# A nanobody against a bacterial histidine kinase

The target is a bacterial histidine kinase, possibly a single domain of it: MQDVAEISLEELLQSAVMDIYHPAQQANIDVRLQLNAHDVIRTGQPLLLSLLVRNLLDNAIRYSPQGSVVDVTLHARSFTVRDNALV

The starting nanobody: QVQLVEYGGGSVQAGGYLRLSCVASGSTSGLGNMGWYRQAPGKERELVASITKSGTTNYADSVKGRFTISRDNAKNTVYLQMNSLKPEDTAVYYCAALVVRRIATIYWGQGTQVTVSS

A model of the two together, with the target as the first chain:
Amino acid sequence: MQDVAEISLEELLQSAVMDIYHPAQQANIDVRLQLNAHDVIRTGQPLLLSLLVRNLLDNAIRYSPQGSVVDVTLHARSFTVRDNALV
Amino acid sequence: QVQLVEYGGGSVQAGGYLRLSCVASGSTSGLGNMGWYRQAPGKERELVASITKSGTTNYADSVKGRFTISRDNAKNTVYLQMNSLKPEDTAVYYCAALVVRRIATIYWGQGTQVTVSS
Repeated sequence: MQDVAEISLEELLQSAVMDIYHPAQQANIDVRLQLNAHDVIRTGQPLLLSLLVRNLLDNAIRYSPQGSVVDVTLHARSFTVRDNALV
Repeated sequence: QVQLVEYGGGSVQAGGYLRLSCVASGSTSGLGNMGWYRQAPGKERELVASITKSGTTNYADSVKGRFTISRDNAKNTVYLQMNSLKPEDTAVYYCAALVVRRIATIYWGQGTQVTVSS
């Protein structure tokens, strides 16, 4: 059973972007973080959510064409990871 | 419009210690996560440690237990205490910061050399 805590989604997404920065640059993928909401606090399992976010970013980098932009967008109740190929 | 300036690099013997600092200046409203990356000759840049504005830390496995990141939000400054240094830690260390507006932008320092000799 994993610990449940209050999670700042803004901070969690920033940390994920910093973690993926080098792999993204290696793949020639521009990862951008857009914050359409602030101070979004959700109760959940921090390790599980961090792994989910990392897996989404890894997949976006792995399967996006080189030169693509990956947009990570925080909304008031959700976040999205979107591949925006330049073609 | 954020400038990051690193201090504290230098040369030490293996087993020694150094303390890096990085001061953010300019338009620092929205300053978010800060961290340290390093790049050794012939290697790719890697994240060493990061810290959120609220103080949550993250470390590369290679430095856990030896390095400690901290920050002073009033001074817009991040620190890296490097203990038990090894020759493998030799690299240029870069300060990095996310400035969070609608789009978060990463800013980089010019880098500071750390050399660890045996």

The site pairs a helical face of the target, from E11 to Q26, with a strand carrying L33 and L35. The nanobody's CDR1, CDR2 and framework meet the helix, while CDR3 reaches both parts. Each chain is numbered sequentially, without an antibody scheme, and every swap is in the binder. All structures and binding effects here are computed, and none has been tested experimentally.

## The helical face and its borders

Does G32Y with T52K give the target a stronger partner than the starting sequence? No, a far weaker one is predicted. Binder T52 hydrogen-bonds to and packs against target E11, while G32 only grazes target Q14. Lysine might seem to suit a glutamate, but the mutant has no reliable pose, and either larger side chain could be responsible.

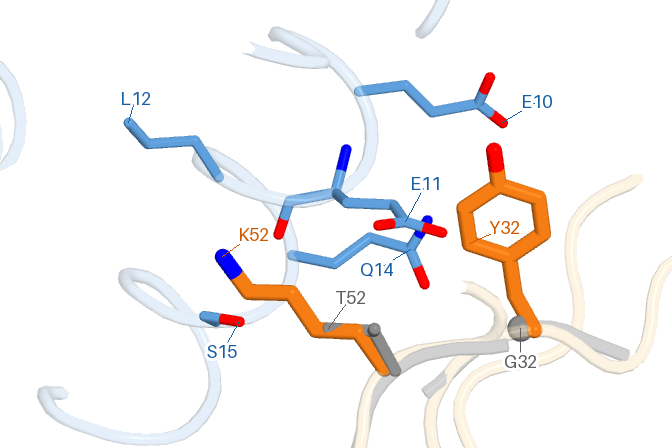
G32Y and T52K overlaid on the parent's pose near target E11, Q14 and S15, with old side chains gray, new ones orange and target residues blue. Here and below, any dashes link polar atoms that lie close in one sampled model; the text follows the consensus of the predictions, so the two can differ.

What happens to binding when the binder carries V100H and R102Q? It probably stays level. H100 keeps valine's packing on target L35 and trades contact with Q14 for a hydrogen bond to E10. Q102 loses the backbone bond to target L35, so gains and losses may cancel.

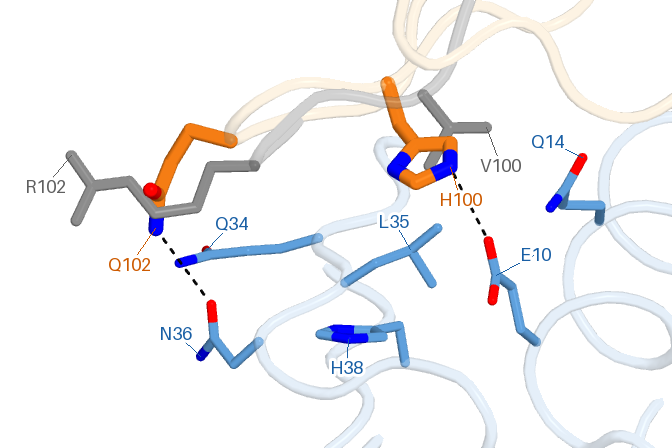
V100H and R102Q beside target E10, Q14 and L35.

What is the likely effect of N33E with L98V? Likely no real change, although the pose differs. Binder N33 and L98 originally engage target Q14, S15 and M18. Now E33 bonds to the backbone of target M1, near the like-charged D3, and V98 rests on target P46 and L47. This says little about the original site, and the parent sequence stays.

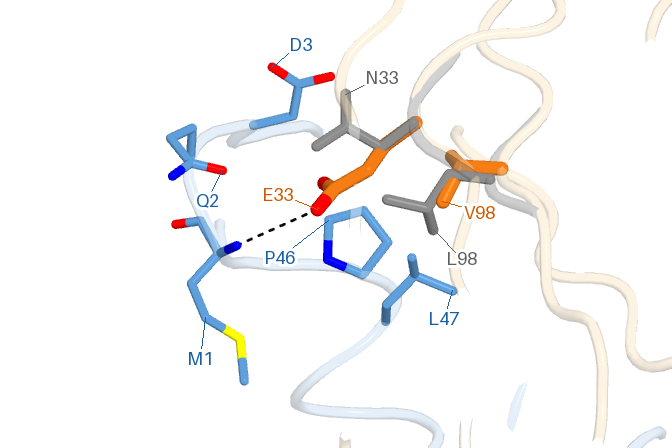
N33E and L98V near target M1, D3, P46 and L47, with the old binder overlaid on the new pose.

Would S50Y with L98N improve on the parent sequence? No, the prediction is a setback. Y50 extends serine's contact with target M18 to S15 and D19, hydrogen-bonding to the latter, but framework Y37 and L47 lose their packing on M18 and D19. N98 still meets target Q14 and M18, though an amide may suit methionine less well than leucine does.

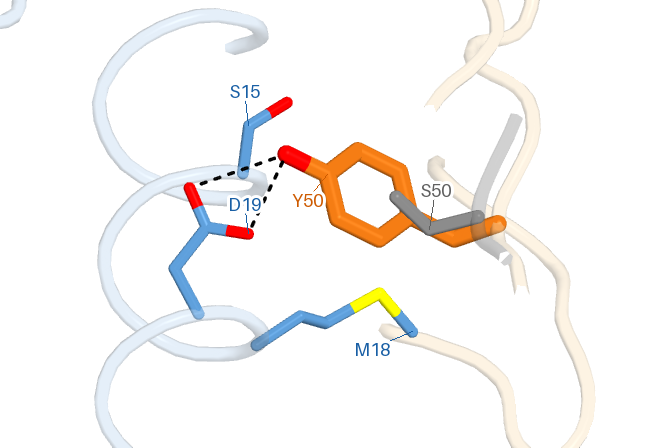
S50Y beside target S15, M18 and D19.

## CDR2 and target E11

Does S54D with I103S damage the interface? Yes, binding likely suffers badly, and no dependable pose emerges. Binder S54 hydrogen-bonds to target E11 through both backbone and side chain, so aspartate would put like charges together. I103 only brushes the target strand, but its replacement may also contribute.

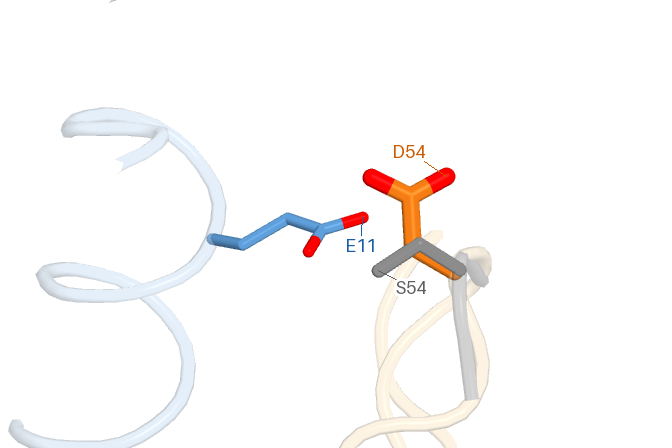
S54D overlaid on the parent's pose at target E11.

Does S54N with R101I make a stronger partner? No, a much weaker one is expected, again without a settled pose. Asparagine is neutral, so repulsion cannot explain every loss involving position 54. Binder R101 makes only glancing contact with target L35 and H38.

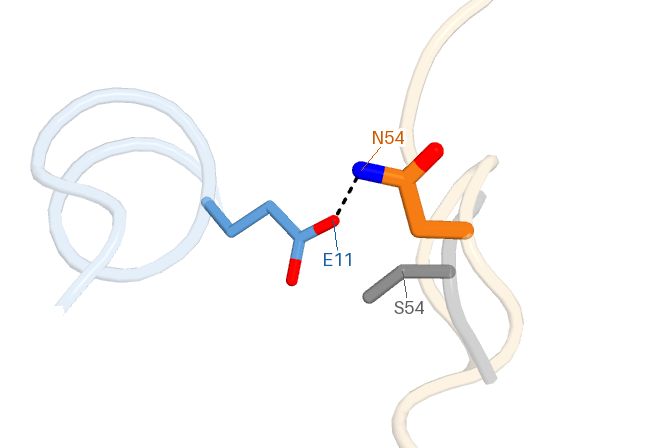
S54N beside target E11.

How does binding respond when S54N comes with V100I instead? It probably deteriorates sharply, and the model cannot place the binder convincingly. Isoleucine is a modest change from the valine lying against target Q14 and L35. Suspicion therefore falls on the recurring S54N, though it is never tried alone.

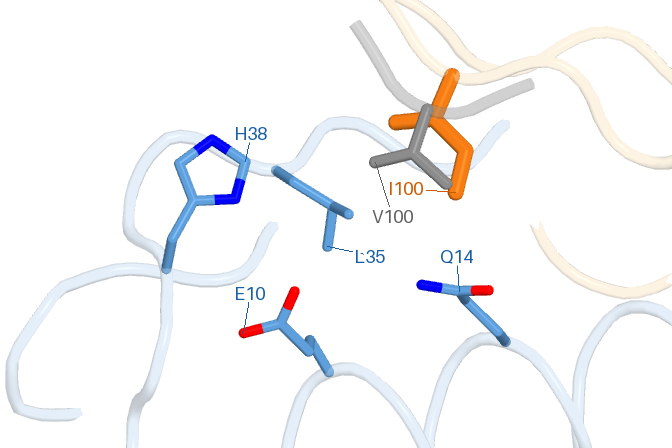
V100I near target E10, Q14 and L35.

What should we expect from S54K with L98I? Likely a loss in binding. K54 keeps the backbone bond to target E11 but loses the side-chain bond, despite its opposite charge. I98 still touches target Q14 and M18, while binder Y37, E44 and V100 each lose a contact. Taken together, these mutants suggest that serine's short hydroxyl group fits E11 particularly well.

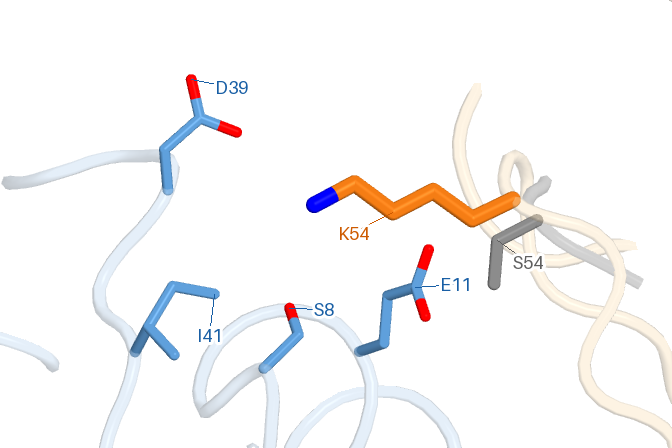
S54K near target S8 and E11.

## CDR3 along the target strand

Would V100L with I103P be a step up from the parent sequence? Yes, an improvement is predicted, and this mutant becomes the parent. L100 retains packing on target Q14 and L35, and P103 rests against target R32, where isoleucine only skimmed the strand. Better nonpolar fit or a stiffer loop may outweigh the lost hydrogen bonds from binder R102 to L35 and E44 to Q26.

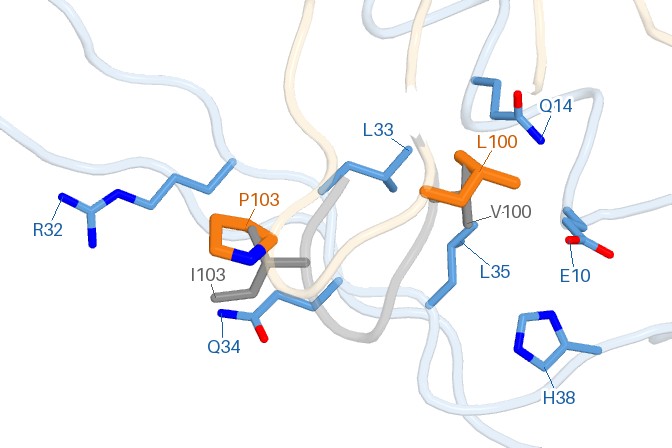
V100L and I103P beside target Q14, R32 and L35.

Does T52K with A104I harm the interface? Yes, binding likely suffers heavily, with no trustworthy pose. T52K again removes the threonine at target E11. Binder A104 pairs backbone to backbone with target L33 and packs against it, an arrangement that a branched side chain could crowd.

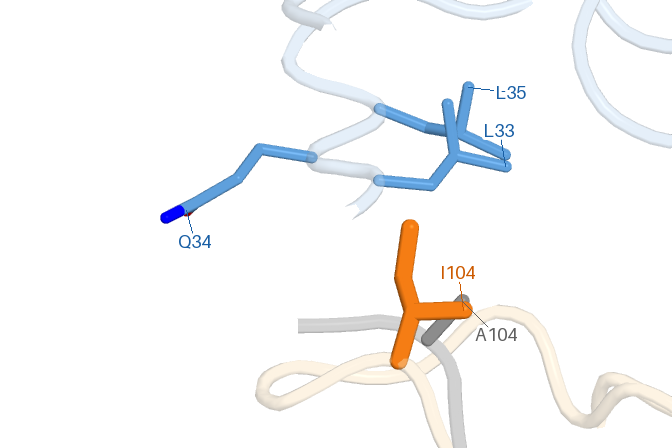
A104I overlaid on the parent's pose near target L33, Q34 and L35.

Does R102L with P103I offer the target a stronger partner? No, a far weaker one in the model. In this parent, binder R102 hydrogen-bonds to target N36, which leucine's side chain cannot do. I103 also loses proline's packing on target R32, leaving both positions only loosely against the strand.

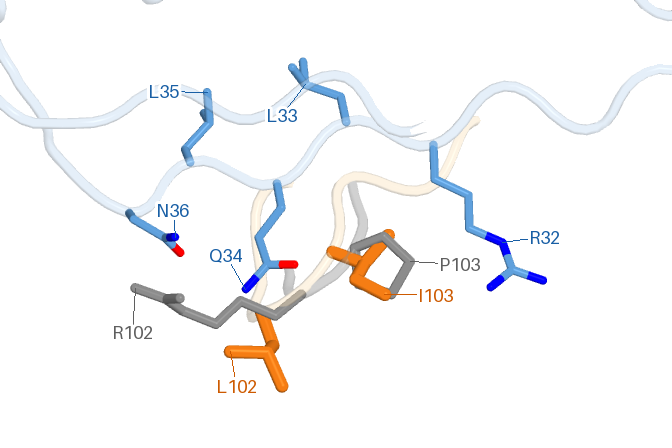
R102L and P103I along target R32 to N36.

What happens when P103I is paired with T52S? Binding probably deteriorates. S52 preserves the contacts with target E11, and I103 packs on target R32 this time. However, the hydrogen bonds from binder N33 to S15 and R102 to N36 disappear. The swapped residues' own contacts do not explain the decline.

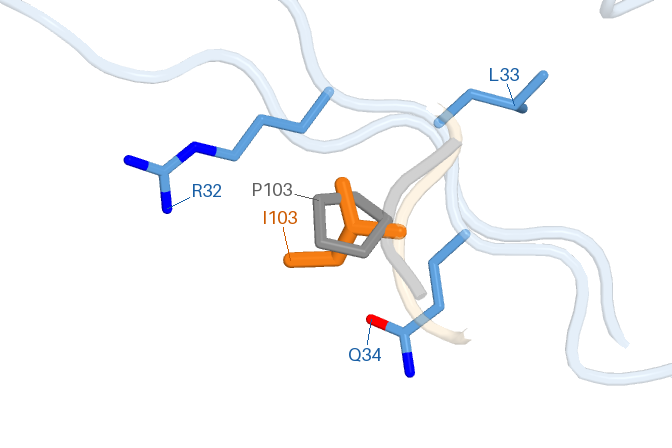
P103I beside target R32, L33 and Q34.

## Around target M18 and H38

What is the likely effect of S50N with I106F? Likely a gain in binding, and both swaps are kept. N50 adds a hydrogen bond to target S15 while staying against M18. Whereas I106 packs only on target Y21, F106 covers V17, M18 and Y21. An amide suits the hydroxyl and a ring suits the nonpolar patch, so either could contribute.

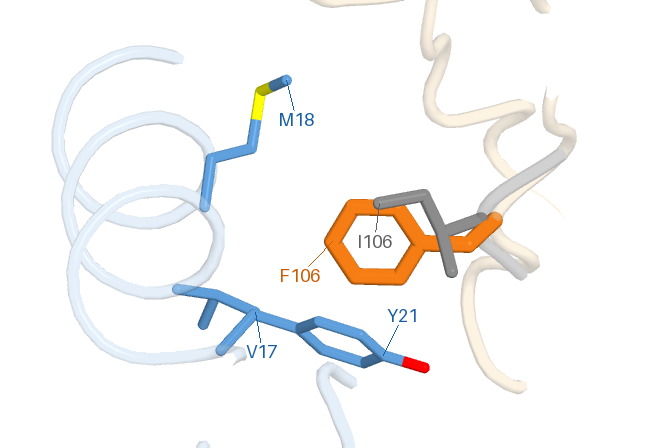
I106F against target V17, M18 and Y21.

Would G30R alone improve on the parent sequence? Yes, the model favors it, and it carries forward. Binder G30 has no consistent target contact, while arginine just reaches target H38. The gain belongs to this swap, although so light a touch hardly explains it.

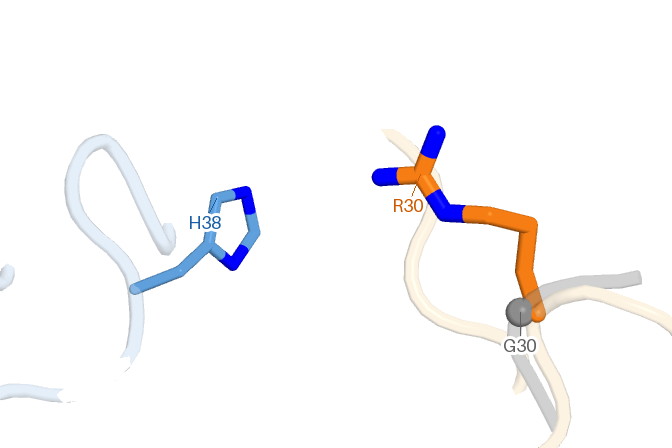
G30R near target H38.

Does R30I with G35A damage the interface? Yes, binding likely suffers. I30 loses touch with target H38. Binder A35 packs on target M18, which glycine only grazes, but N50 loses its own packing there. The added methyl may simply displace a neighbor, and a restored bond from binder E44 to Q26 does not compensate.

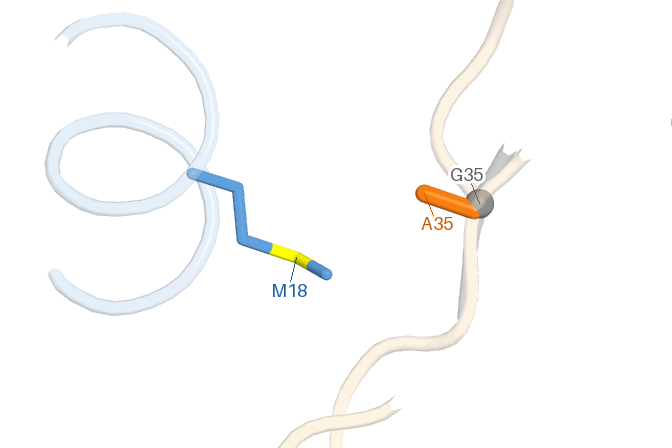
G35A beside target M18.

Does N58Y with L98D yield a stronger partner? No, a far weaker one is predicted, with no credible pose. Binder N58 by now only brushes target S15, whereas L98 sits against target Q14 and M18. Burying a charge beside methionine is plausibly costly, though the bulky tyrosine may share the blame.

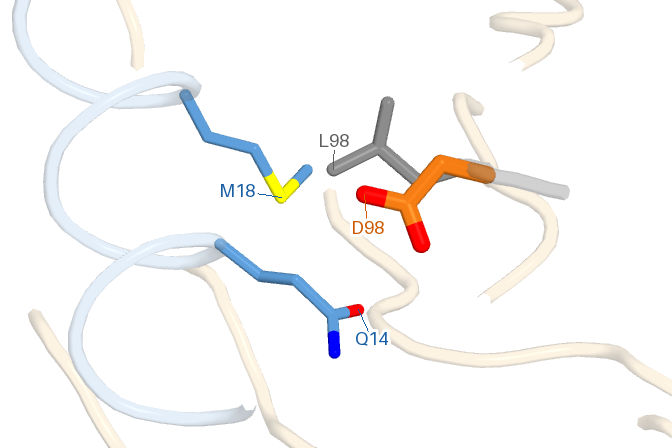
L98D overlaid on the parent's pose near target Q14 and M18.

## CDR3 from strand to helix

What happens to binding with R102N and P103L? It probably improves, making this mutant the parent sequence. N102 gives up arginine's contacts with target Q34 and N36 but restores backbone pairing with L35. L103 packs on target Q34, where proline has only a light touch in the outgoing parent, and L100 gains contact with E10. The loop may be settling more closely along the strand.

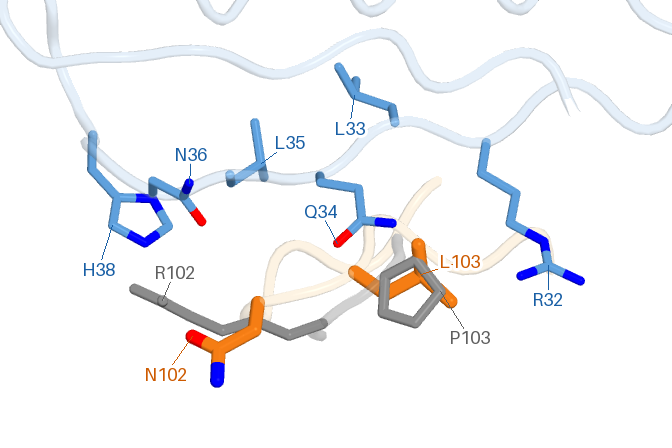
R102N and P103L beside target Q34, L35 and N36.

What is the likely effect of R101K with F106W? Likely no real change, so neither is kept. K101, like arginine, only skims target L35 and H38. W106 keeps target M18 and Y21 but loses V17, and framework packing shifts partly from H22 toward Y21. The larger ring shows no evident advantage.

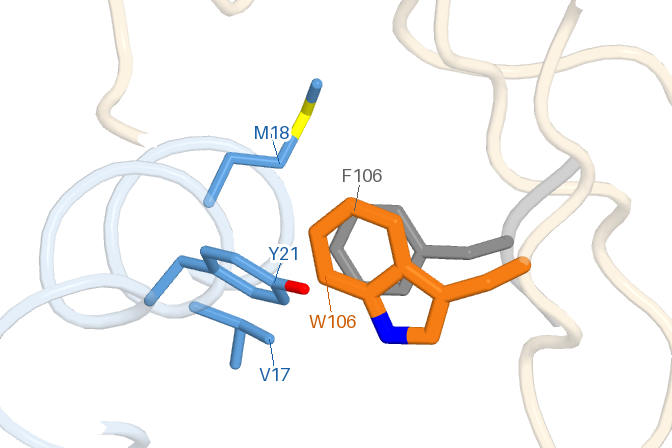
F106W near target V17, M18 and Y21.

## The whole interface

The best design carries G30R, S50N, V100L, R102N, I103L and I106F. It is predicted to bind far better than the start, with a confidently modeled interface: QVQLVEYGGGSVQAGGYLRLSCVASGSTSRLGNMGWYRQAPGKERELVANITKSGTTNYADSVKGRFTISRDNAKNTVYLQMNSLKPEDTAVYYCAALVLRNLATFYWGQGTQVTVSS

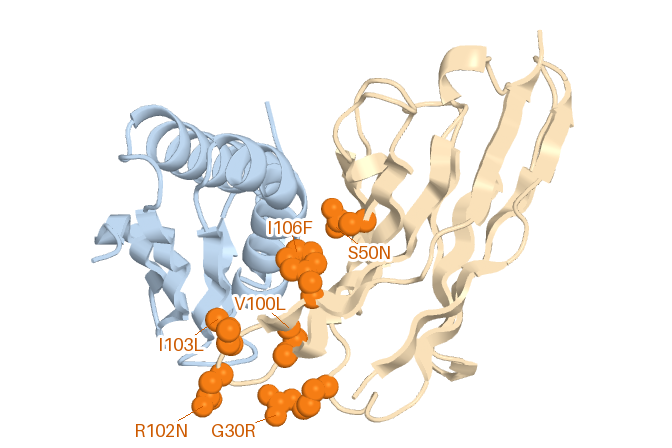
The final complex, with the target pale blue, the binder pale orange and side chains that differ from the start as orange spheres.

The predictions favor nonpolar cover for the target's helix: binder L98 against Q14 and M18, and aromatic F106 across V17, M18 and Y21, supported by framework Y37 and W108. Compact polar side chains supply hydrogen bonds, with binder T52 and S54 at target E11, and N33 and N50 at S15.

Along the strand, they favor backbone pairing from binder N102 and small A104 to target L35 and L33, with leucines at 100 and 103 packing alongside. At the rim, binder R30 hydrogen-bonds to target H38 in the final model.

Because most swaps come in pairs, the cautions are inferences. The predictions argue against replacing T52 or S54, even with a lysine opposite in charge to E11. They also disfavor polar or charged side chains at 98, leucine at 102, and added bulk at binder positions 35 and 104.